The target is a heat-shock protein from Prevotellaceae, or possibly one domain of it. Its binding site combines helices and loops, with aromatic and small nonpolar side chains among several acidic ones.

Target sequence: MEAFKLVNFKNEYNTNMPIVRSIEGSECEAVCRSLFRSWHVNTLEEFFEKEEQEFVLLDDINAEDEDFDWNKVFNSIGIPVPNEVFINFERFNSIDVFLFKDFCKYFDDIWYPAADDIEVFDASFNWIVSVKHYGAVHYAKI

The starting design is a helical minibinder of 66 residues: GLAELAQIAKNYKKSPEKALELSPENMAALKRLSGSDDPEELIAFIKKISGMNMAELEELVAEIEQ

The predicted pose of the binder on its target:
Amino acid sequence: MEAFKLVNFKNEYNTNMPIVRSIEGSECEAVCRSLFRSWHVNTLEEFFEKEEQEFVLLDDINAEDEDFDWNKVFNSIGIPVPNEVFINFERFNSIDVFLFKDFCKYFDDIWYPAADDIEVFDASFNWIVSVKHYGAVHYAKI
Amino acid sequence: GLAELAQIAKNYKKSPEKALELSPENMAALKRLSGSDDPEELIAFIKKISGMNMAELEELVAEIEQ
């Protein structure tokens, strides 16, 4: 994630952002290739075209709402709550890993409304949830 | 730069009625990047950046600071 978010978190909570690890460099390239293979795309451009054309909008859910709840998202799409989540800030050059409980607790500090477009997935590569900077939530699963 | 704009946009989305209730650092950045001290122009700039994603904010900062 952008380094300024780590600084803002530390200033607010007097602790470090609870990132399990950041996947970068060649490891990030390997994760992206595996994800793209599972999703039958070859490039970033093809991935974002699939996202735009094929992902399903969750009509009743918006990430800007005060009652936004990731558990409701997973219940709505029929996927078990993951233990860890992988967060991509659209660039697929660095992926931050969180325990799901910490991701949910600190979502407002991880996803900035009006700034962040993100993809959320896990090590299964079987599902992706996208959150747009205007709060729209889309998903797909295989 | 980018850090201040992202925080300013977040503040606006959370509390639009308090759009100009910013830290001294964020207010100084807002005035510098918008090129104005006029409250109406500052709010217009905040509304503009609040429709942008992070990549668009980065491009805007780069254009202003070149």

Every structure and binding effect described here is a computational prediction, and none is a measurement.

At the start, the binder's first helix rests Leu2, Ala3 and Ala6 against target Phe4, while its Lys10, Lys13 and Lys14 reach target Asp108, Glu64 and the loop around Pro113. Binder residues from Gly51 to Glu58 form a second patch, around target Ala115 and His133. Below, residues belong to the binder unless marked as the target's.

## Candidate 1: Ala6

Methionine in place of Ala6, in the first helix, is predicted to be severely damaging. Alanine lies against target Phe4, whereas the variant has no reliable placement on the target. The longer side chain may not fit in this setting.

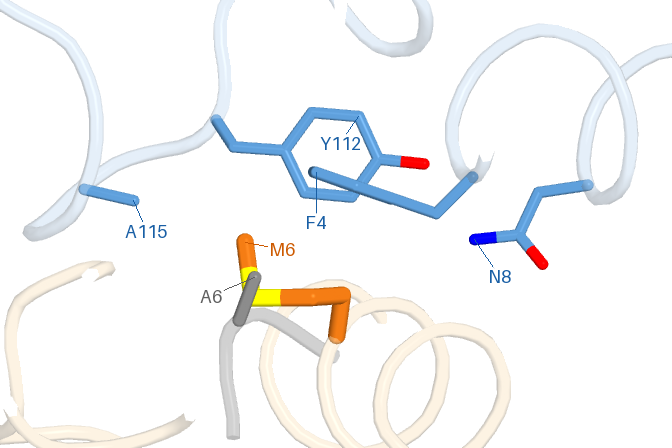
Methionine (new, orange) replaces Ala6 (old, gray), with target Phe4, Asn8, Tyr112 and Ala115 in blue. Only one of the repeated predictions is pictured each time, with dashes for its possible hydrogen bonds; the text follows the consensus of the predictions, so the two can differ.

## Candidate 2: Asn53

With tyrosine in place of Asn53, in the loop before the fourth helix, the modelled interface deteriorates sharply. Asparagine hydrogen-bonds to target Asp117 and touches target His133. No dependable complex emerges with tyrosine, whose ring is perhaps too bulky here.

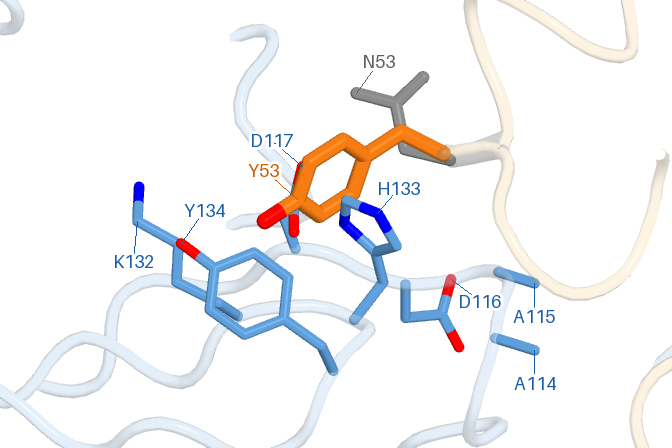
Tyrosine replacing Asn53, overlaid on the earlier pose near target Asp117, His133 and Tyr134.

## Candidate 3: Met54

Valine in place of Met54, in the fourth helix, is computed to be highly unfavorable. Methionine contacts target Glu2, Phe4 and Ala115, and shares a backbone hydrogen bond with the last. The variant cannot be placed with confidence; short, branched valine plausibly lacks the reach and suits a helix less well.

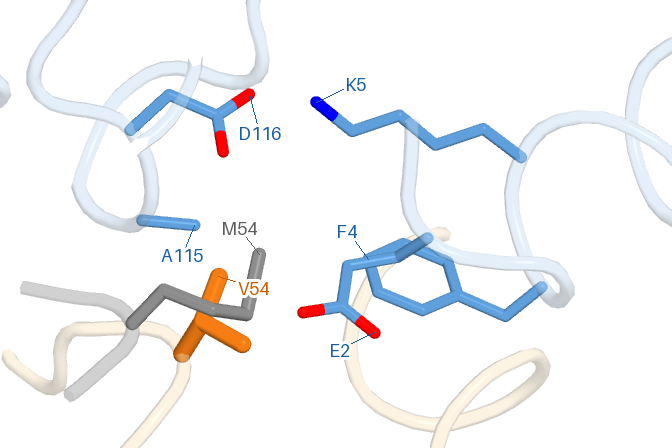
Valine replacing Met54, near target Glu2, Phe4 and Ala115.

## Candidate 4: Gln7 and Glu58

With methionine in place of Gln7 and arginine in place of Glu58, the modelled interface improves. Position 7 gives up a hydrogen bond to target Asn8 and only grazes target Asn8 and Tyr112. In the fourth helix, position 58 trades a salt bridge with target Arg91 for bridges to target Glu2 and Glu90.

A positive charge seems to suit those acidic neighbors, but neither substitution is tested alone, so neither can take the credit. Both are carried forward.

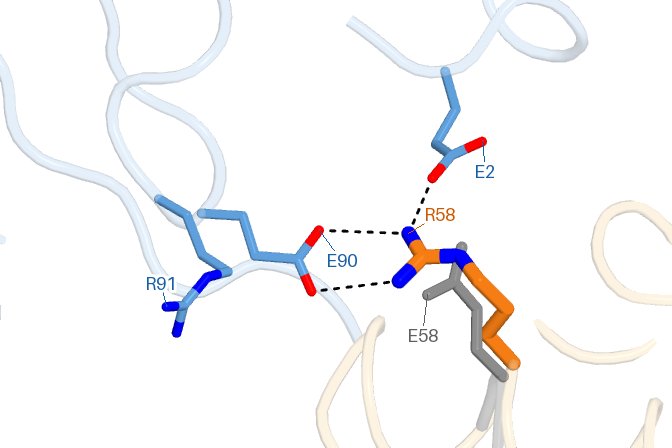
Arginine replacing Glu58, with target Glu2, Glu90 and Arg91.

## Candidate 5: Met52

Tyrosine in place of Met52 is predicted to be tolerated, with no clear gain. Either loop residue only brushes target Ala114, Ala115 and His133, which may be why little changes. Methionine stays.

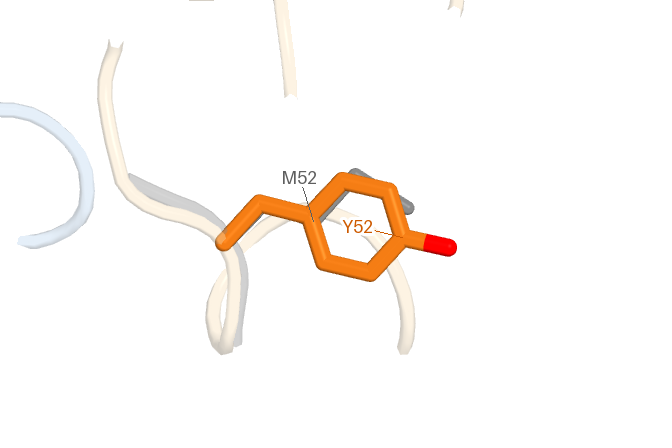
Tyrosine replacing Met52, with no target residue close enough to draw.

## Candidate 6: Ala6

Methionine in place of Ala6, now alongside Met7 and Arg58, is predicted to be advantageous. It keeps alanine's contact with target Phe4 and extends to target Tyr112 and Ala115, probably covering more nonpolar surface. Met7 settles onto target Phe4 as Leu2 leaves it, and Met54 shifts from target Glu2 and Phe4 to target Glu90.

This becomes the best design so far. The same substitution fares badly in candidate 1, so its predicted effect depends on the rest of the binder.

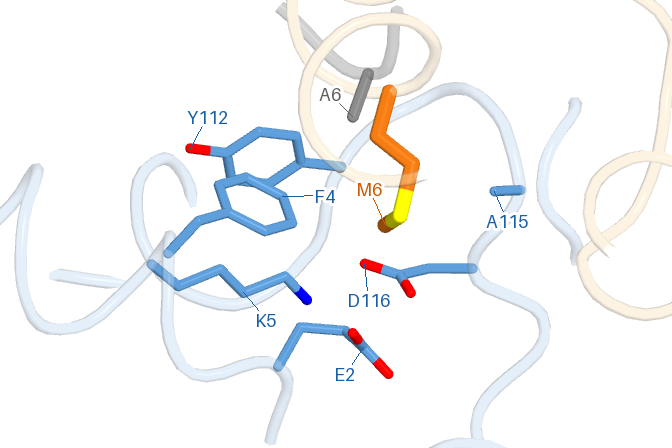
Methionine replacing Ala6, among target Phe4, Tyr112 and Ala115.

## Candidate 7: Ala3

Phenylalanine in place of Ala3, in the first helix, is computed to be unfavorable. The ring retains contact with target Phe4 and adds target Glu2, but Lys10 loses its salt bridge to target Asp108. A local gain may thus carry a cost further along the helix.

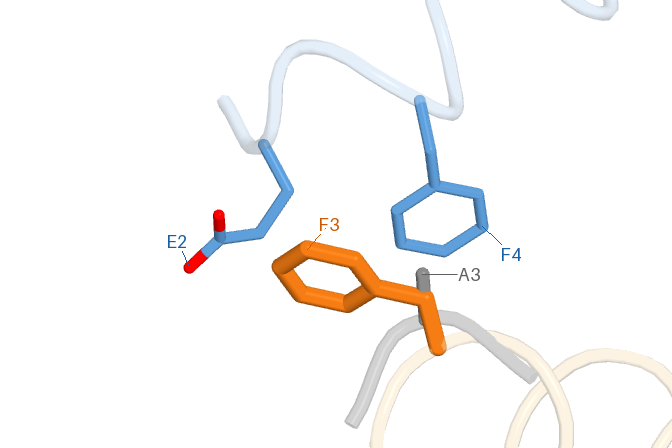
Phenylalanine replacing Ala3, beside target Glu2 and Phe4.

## Candidate 8: Glu59

Aspartate in place of Glu59 leaves the modelled interface essentially unchanged. The charge is conserved, and neither residue steadily touches the target from this fourth-helix position. Glutamate is retained.

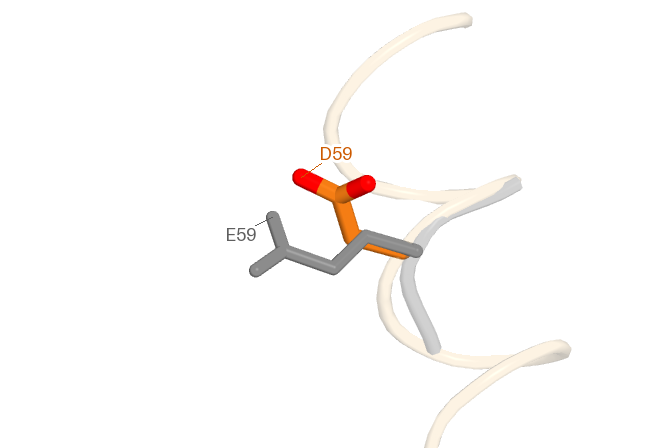
Aspartate replacing Glu59, with no target residue near enough to show.

## Candidate 9: Asn53

Lysine in place of Asn53 is predicted to be damaging. Asparagine by now contacts only target His133; lysine keeps that and adds a salt bridge to target Asp117. However, Met6, Met7 and Lys10 lose their packing against target Ala115, Phe4 and Pro113, respectively. New first-helix contacts with target Phe4 and Asn8 apparently do not compensate.

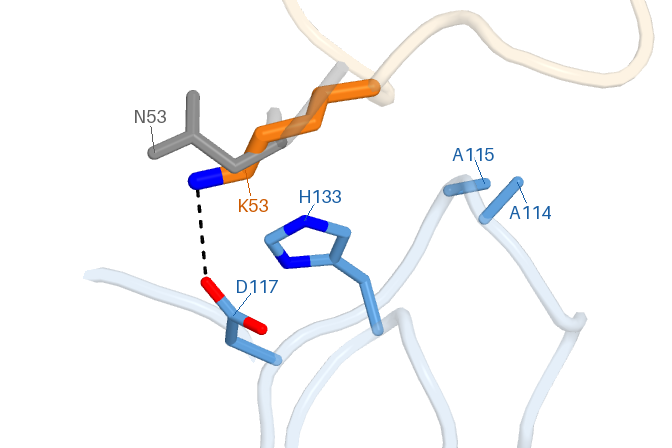
Lysine replacing Asn53, near target Asp117 and His133.

## Candidate 10: Ile46

The substitution is methionine in place of Ile46, in the third helix, and the modelled interface deteriorates greatly. Neither residue has a lasting target contact, so the effect is presumably indirect, through the binder's own packing. The first helix gains contacts with target Asn8, while Met6 leaves target Ala115, Met7 leaves target Phe4, and Lys10 loses its bridge to target Asp108.

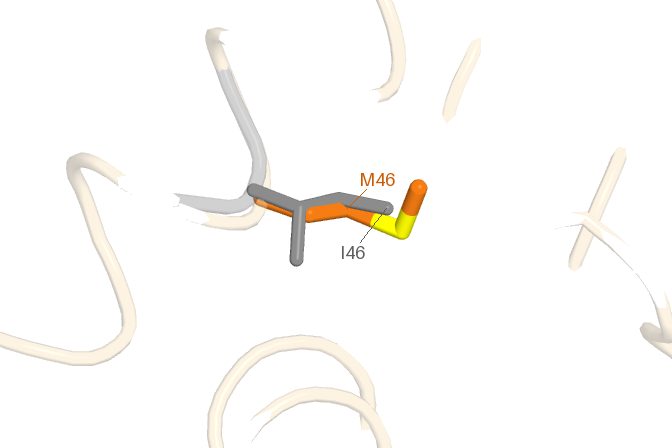
Methionine replacing Ile46, with the old binder overlaid on the new pose and no target residue within drawing range.

## Candidate 11: Asn53

Threonine in place of Asn53 is computed to be strongly unfavorable. Where asparagine leans on target His133, the variant yields no trustworthy arrangement to inspect. Branching close to the backbone might strain this loop.

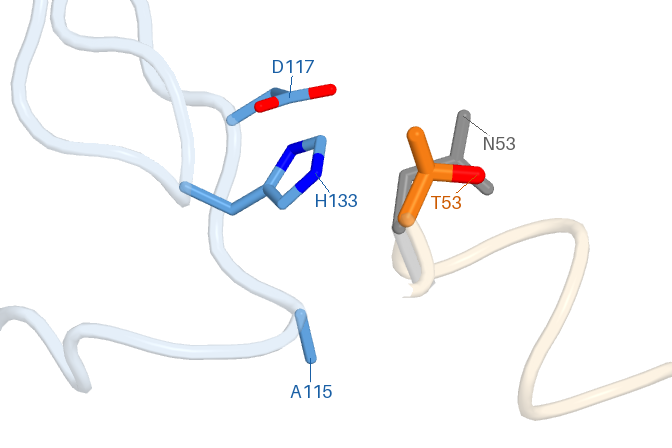
Threonine replacing Asn53, overlaid on the earlier pose with target Ala115, Asp117 and His133.

## Candidate 12: Asn53

With serine in place of Asn53, the modelled interface deteriorates. Packing against target His133 gives way to glancing contact with target Ala115, Asp117 and His133. Larger, branched and smaller replacements all fare worse, suggesting that asparagine's particular shape or backbone preferences suit the loop.

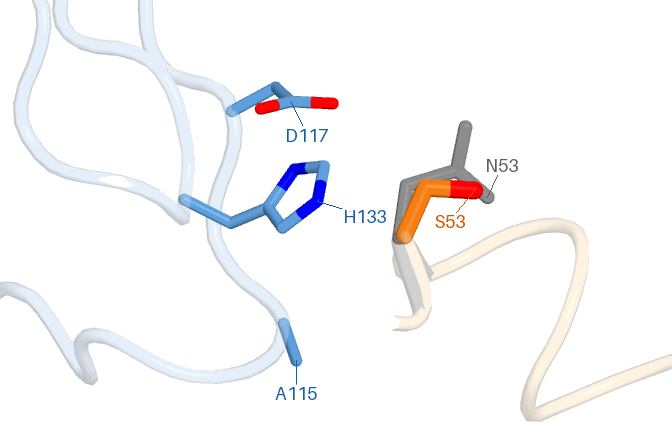
Serine replacing Asn53, near target Ala115, Asp117 and His133.

## Candidate 13: Met6

Proline in place of Met6 is predicted to be very damaging. It still touches target Phe4 and Ala115 but misses target Tyr112. Met7 also loses target Phe4, to which Met54 moves from target Glu90. Proline lacks the backbone hydrogen that a helix needs, so distortion may add to the loss of reach.

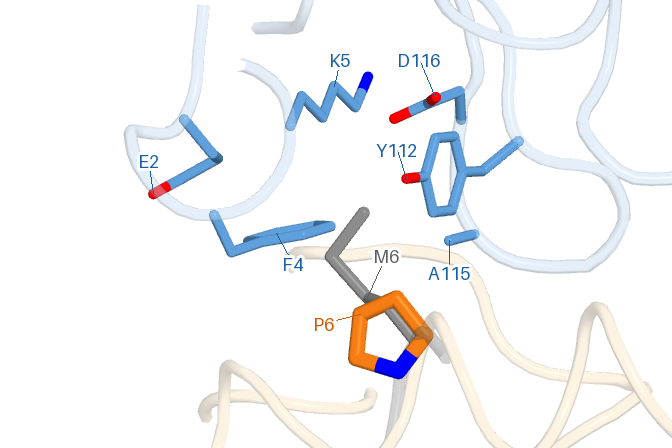
Proline replacing Met6, among target Phe4, Tyr112 and Ala115.

## Candidate 14: Arg58

Tyrosine in place of Arg58 makes the modelled interface deteriorate severely. The salt bridges to target Glu2 and Glu90 are exchanged for packing and a hydrogen bond with target Glu2 alone. The binder shifts, gaining contacts at Leu2 and Ala3 but losing some at Met6, Met7 and Lys10. Arginine's charge probably helps hold the whole binder in position.

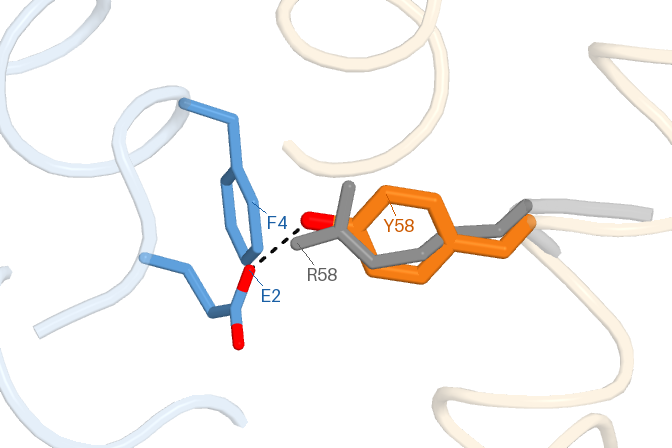
Tyrosine replacing Arg58 near target Glu2 and Phe4, with the old binder overlaid on the new pose.

## Candidate 15: Ala9

Leucine in place of Ala9, in the first helix, is computed to be very unfavorable. Alanine just grazes target Ala114, and leucine makes no steady contact. Despite new contacts with target Asn8 and Asp109, Gly51 loses its hydrogen bond to target His133, and Met7 and Met54 lose packing. The added bulk may disturb how the two patches sit together.

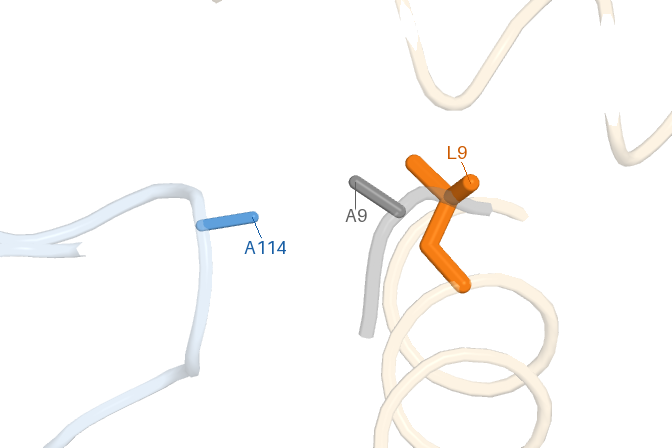
Leucine replacing Ala9, beside target Ala114.

## Candidate 16: Gly51

Aspartate in place of Gly51, at the end of the third helix, is computed to be favorable. The backbone hydrogen bond to target His133 persists and Met6 loses target Ala115, so the contacts do not explain the gain. Replacing flexible glycine might steady the backbone. Asp51 joins the best design so far.

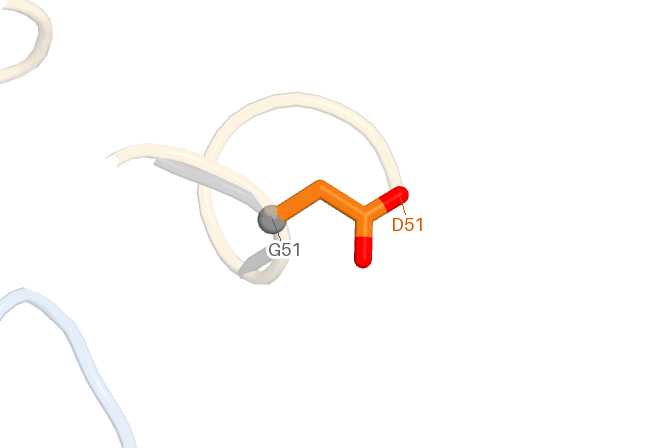
Aspartate replacing Gly51, with no target residue close enough to draw.

## Candidate 17: Lys14 and Ser50

Arginine in place of Lys14, together with alanine in place of Ser50, is predicted to be damaging. Arginine preserves the salt bridge to target Asp108 and adds contact with target Pro113, while position 50, in the third helix, remains peripheral. Lys13 swaps its hydrogen bonds to the backbone of target Pro113 and His133 for a bridge to target Glu64. That may be a poor trade, though neither substitution can be singled out.

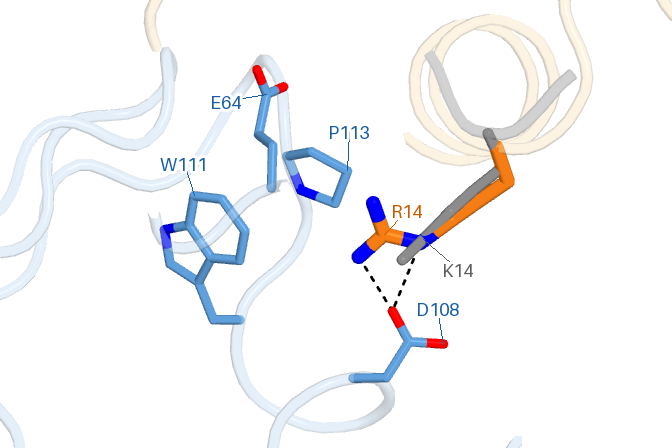
Arginine replacing Lys14, with target Glu64, Asp108, Trp111 and Pro113.

## Candidate 18: Met52 and Leu57

With glutamate in place of Met52 and isoleucine in place of Leu57, the modelled interface deteriorates drastically. Met52 only skims the target and Leu57, in the fourth helix, rests on target Ala115; the variant finds no convincing placement. Added negative charge near an acidic site, altered branching, or both could be responsible.

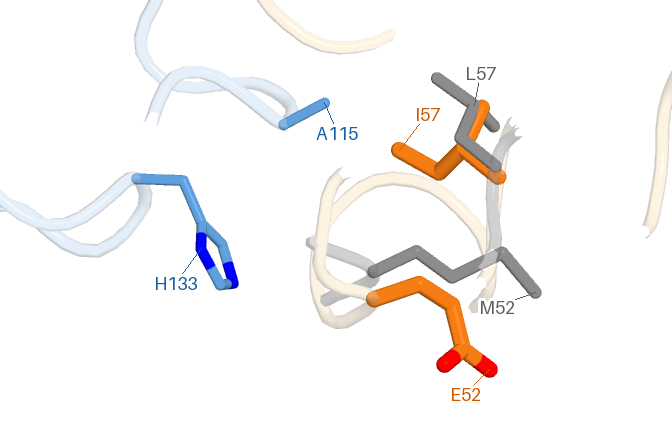
Glutamate and isoleucine replacing Met52 and Leu57, overlaid on the earlier pose near target Ala115 and His133.

## Candidate 19: Ala3

Valine in place of Ala3 is computed to be unfavorable. Both touch target Phe4, but Lys13 again trades its hydrogen bonds to the target backbone for target Glu64, and Met54 loses its packing against target Ala115 as Met6 regains it. As with phenylalanine, extra bulk here seems to unsettle contacts elsewhere.

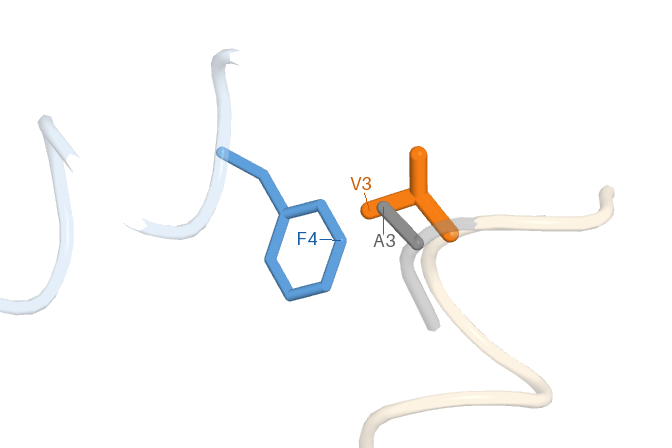
Valine replacing Ala3, beside target Phe4.

## What the predictions favor

The best design overall is candidate 16: GLAELMMIAKNYKKSPEKALELSPENMAALKRLSGSDDPEELIAFIKKISDMNMAELRELVAEIEQ

It carries Met6, Met7, Asp51 and Arg58, and its interface is confidently modelled and predicted to be far better than the starting one.

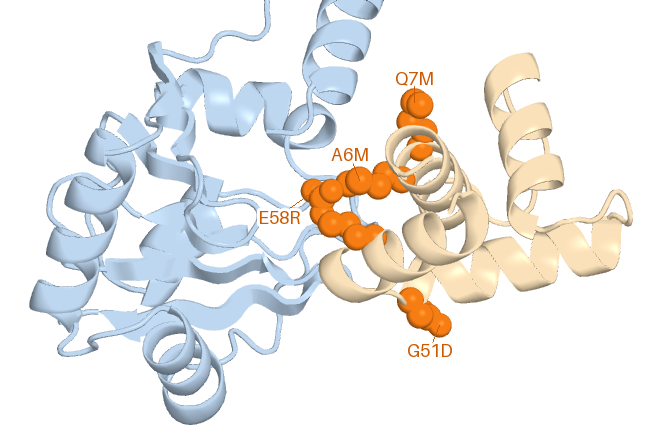
The final complex, with the target pale blue, the binder pale orange and the substituted side chains as orange spheres.

On the first helix, the predictions favor nonpolar side chains around target Phe4: a small alanine at position 3 and methionines at 6 and 7. Met6 also reaches target Tyr112, but helps only once Met7 and Arg58 are present. Lysines at 10 and 14 pair with target Asp108, and Lys13 hydrogen-bonds to the backbone of target Pro113 and His133.

In the second patch, they favor methionine at 54 and leucine at 57 against target Ala115, and a positive arginine at 58 facing target Glu2 and Glu90. Aspartate is preferred to glycine at 51, whose backbone bonds to target His133. Asparagine is best kept at 53, although it has no steady contact in the final model.

The predictions argue against extra bulk at 3 or 9, proline at 6, methionine at 46, valine at 54, tyrosine at 58, and the paired substitutions at 14 and 50 or at 52 and 57. Here, a new contact seems worthwhile only if both patches remain well seated.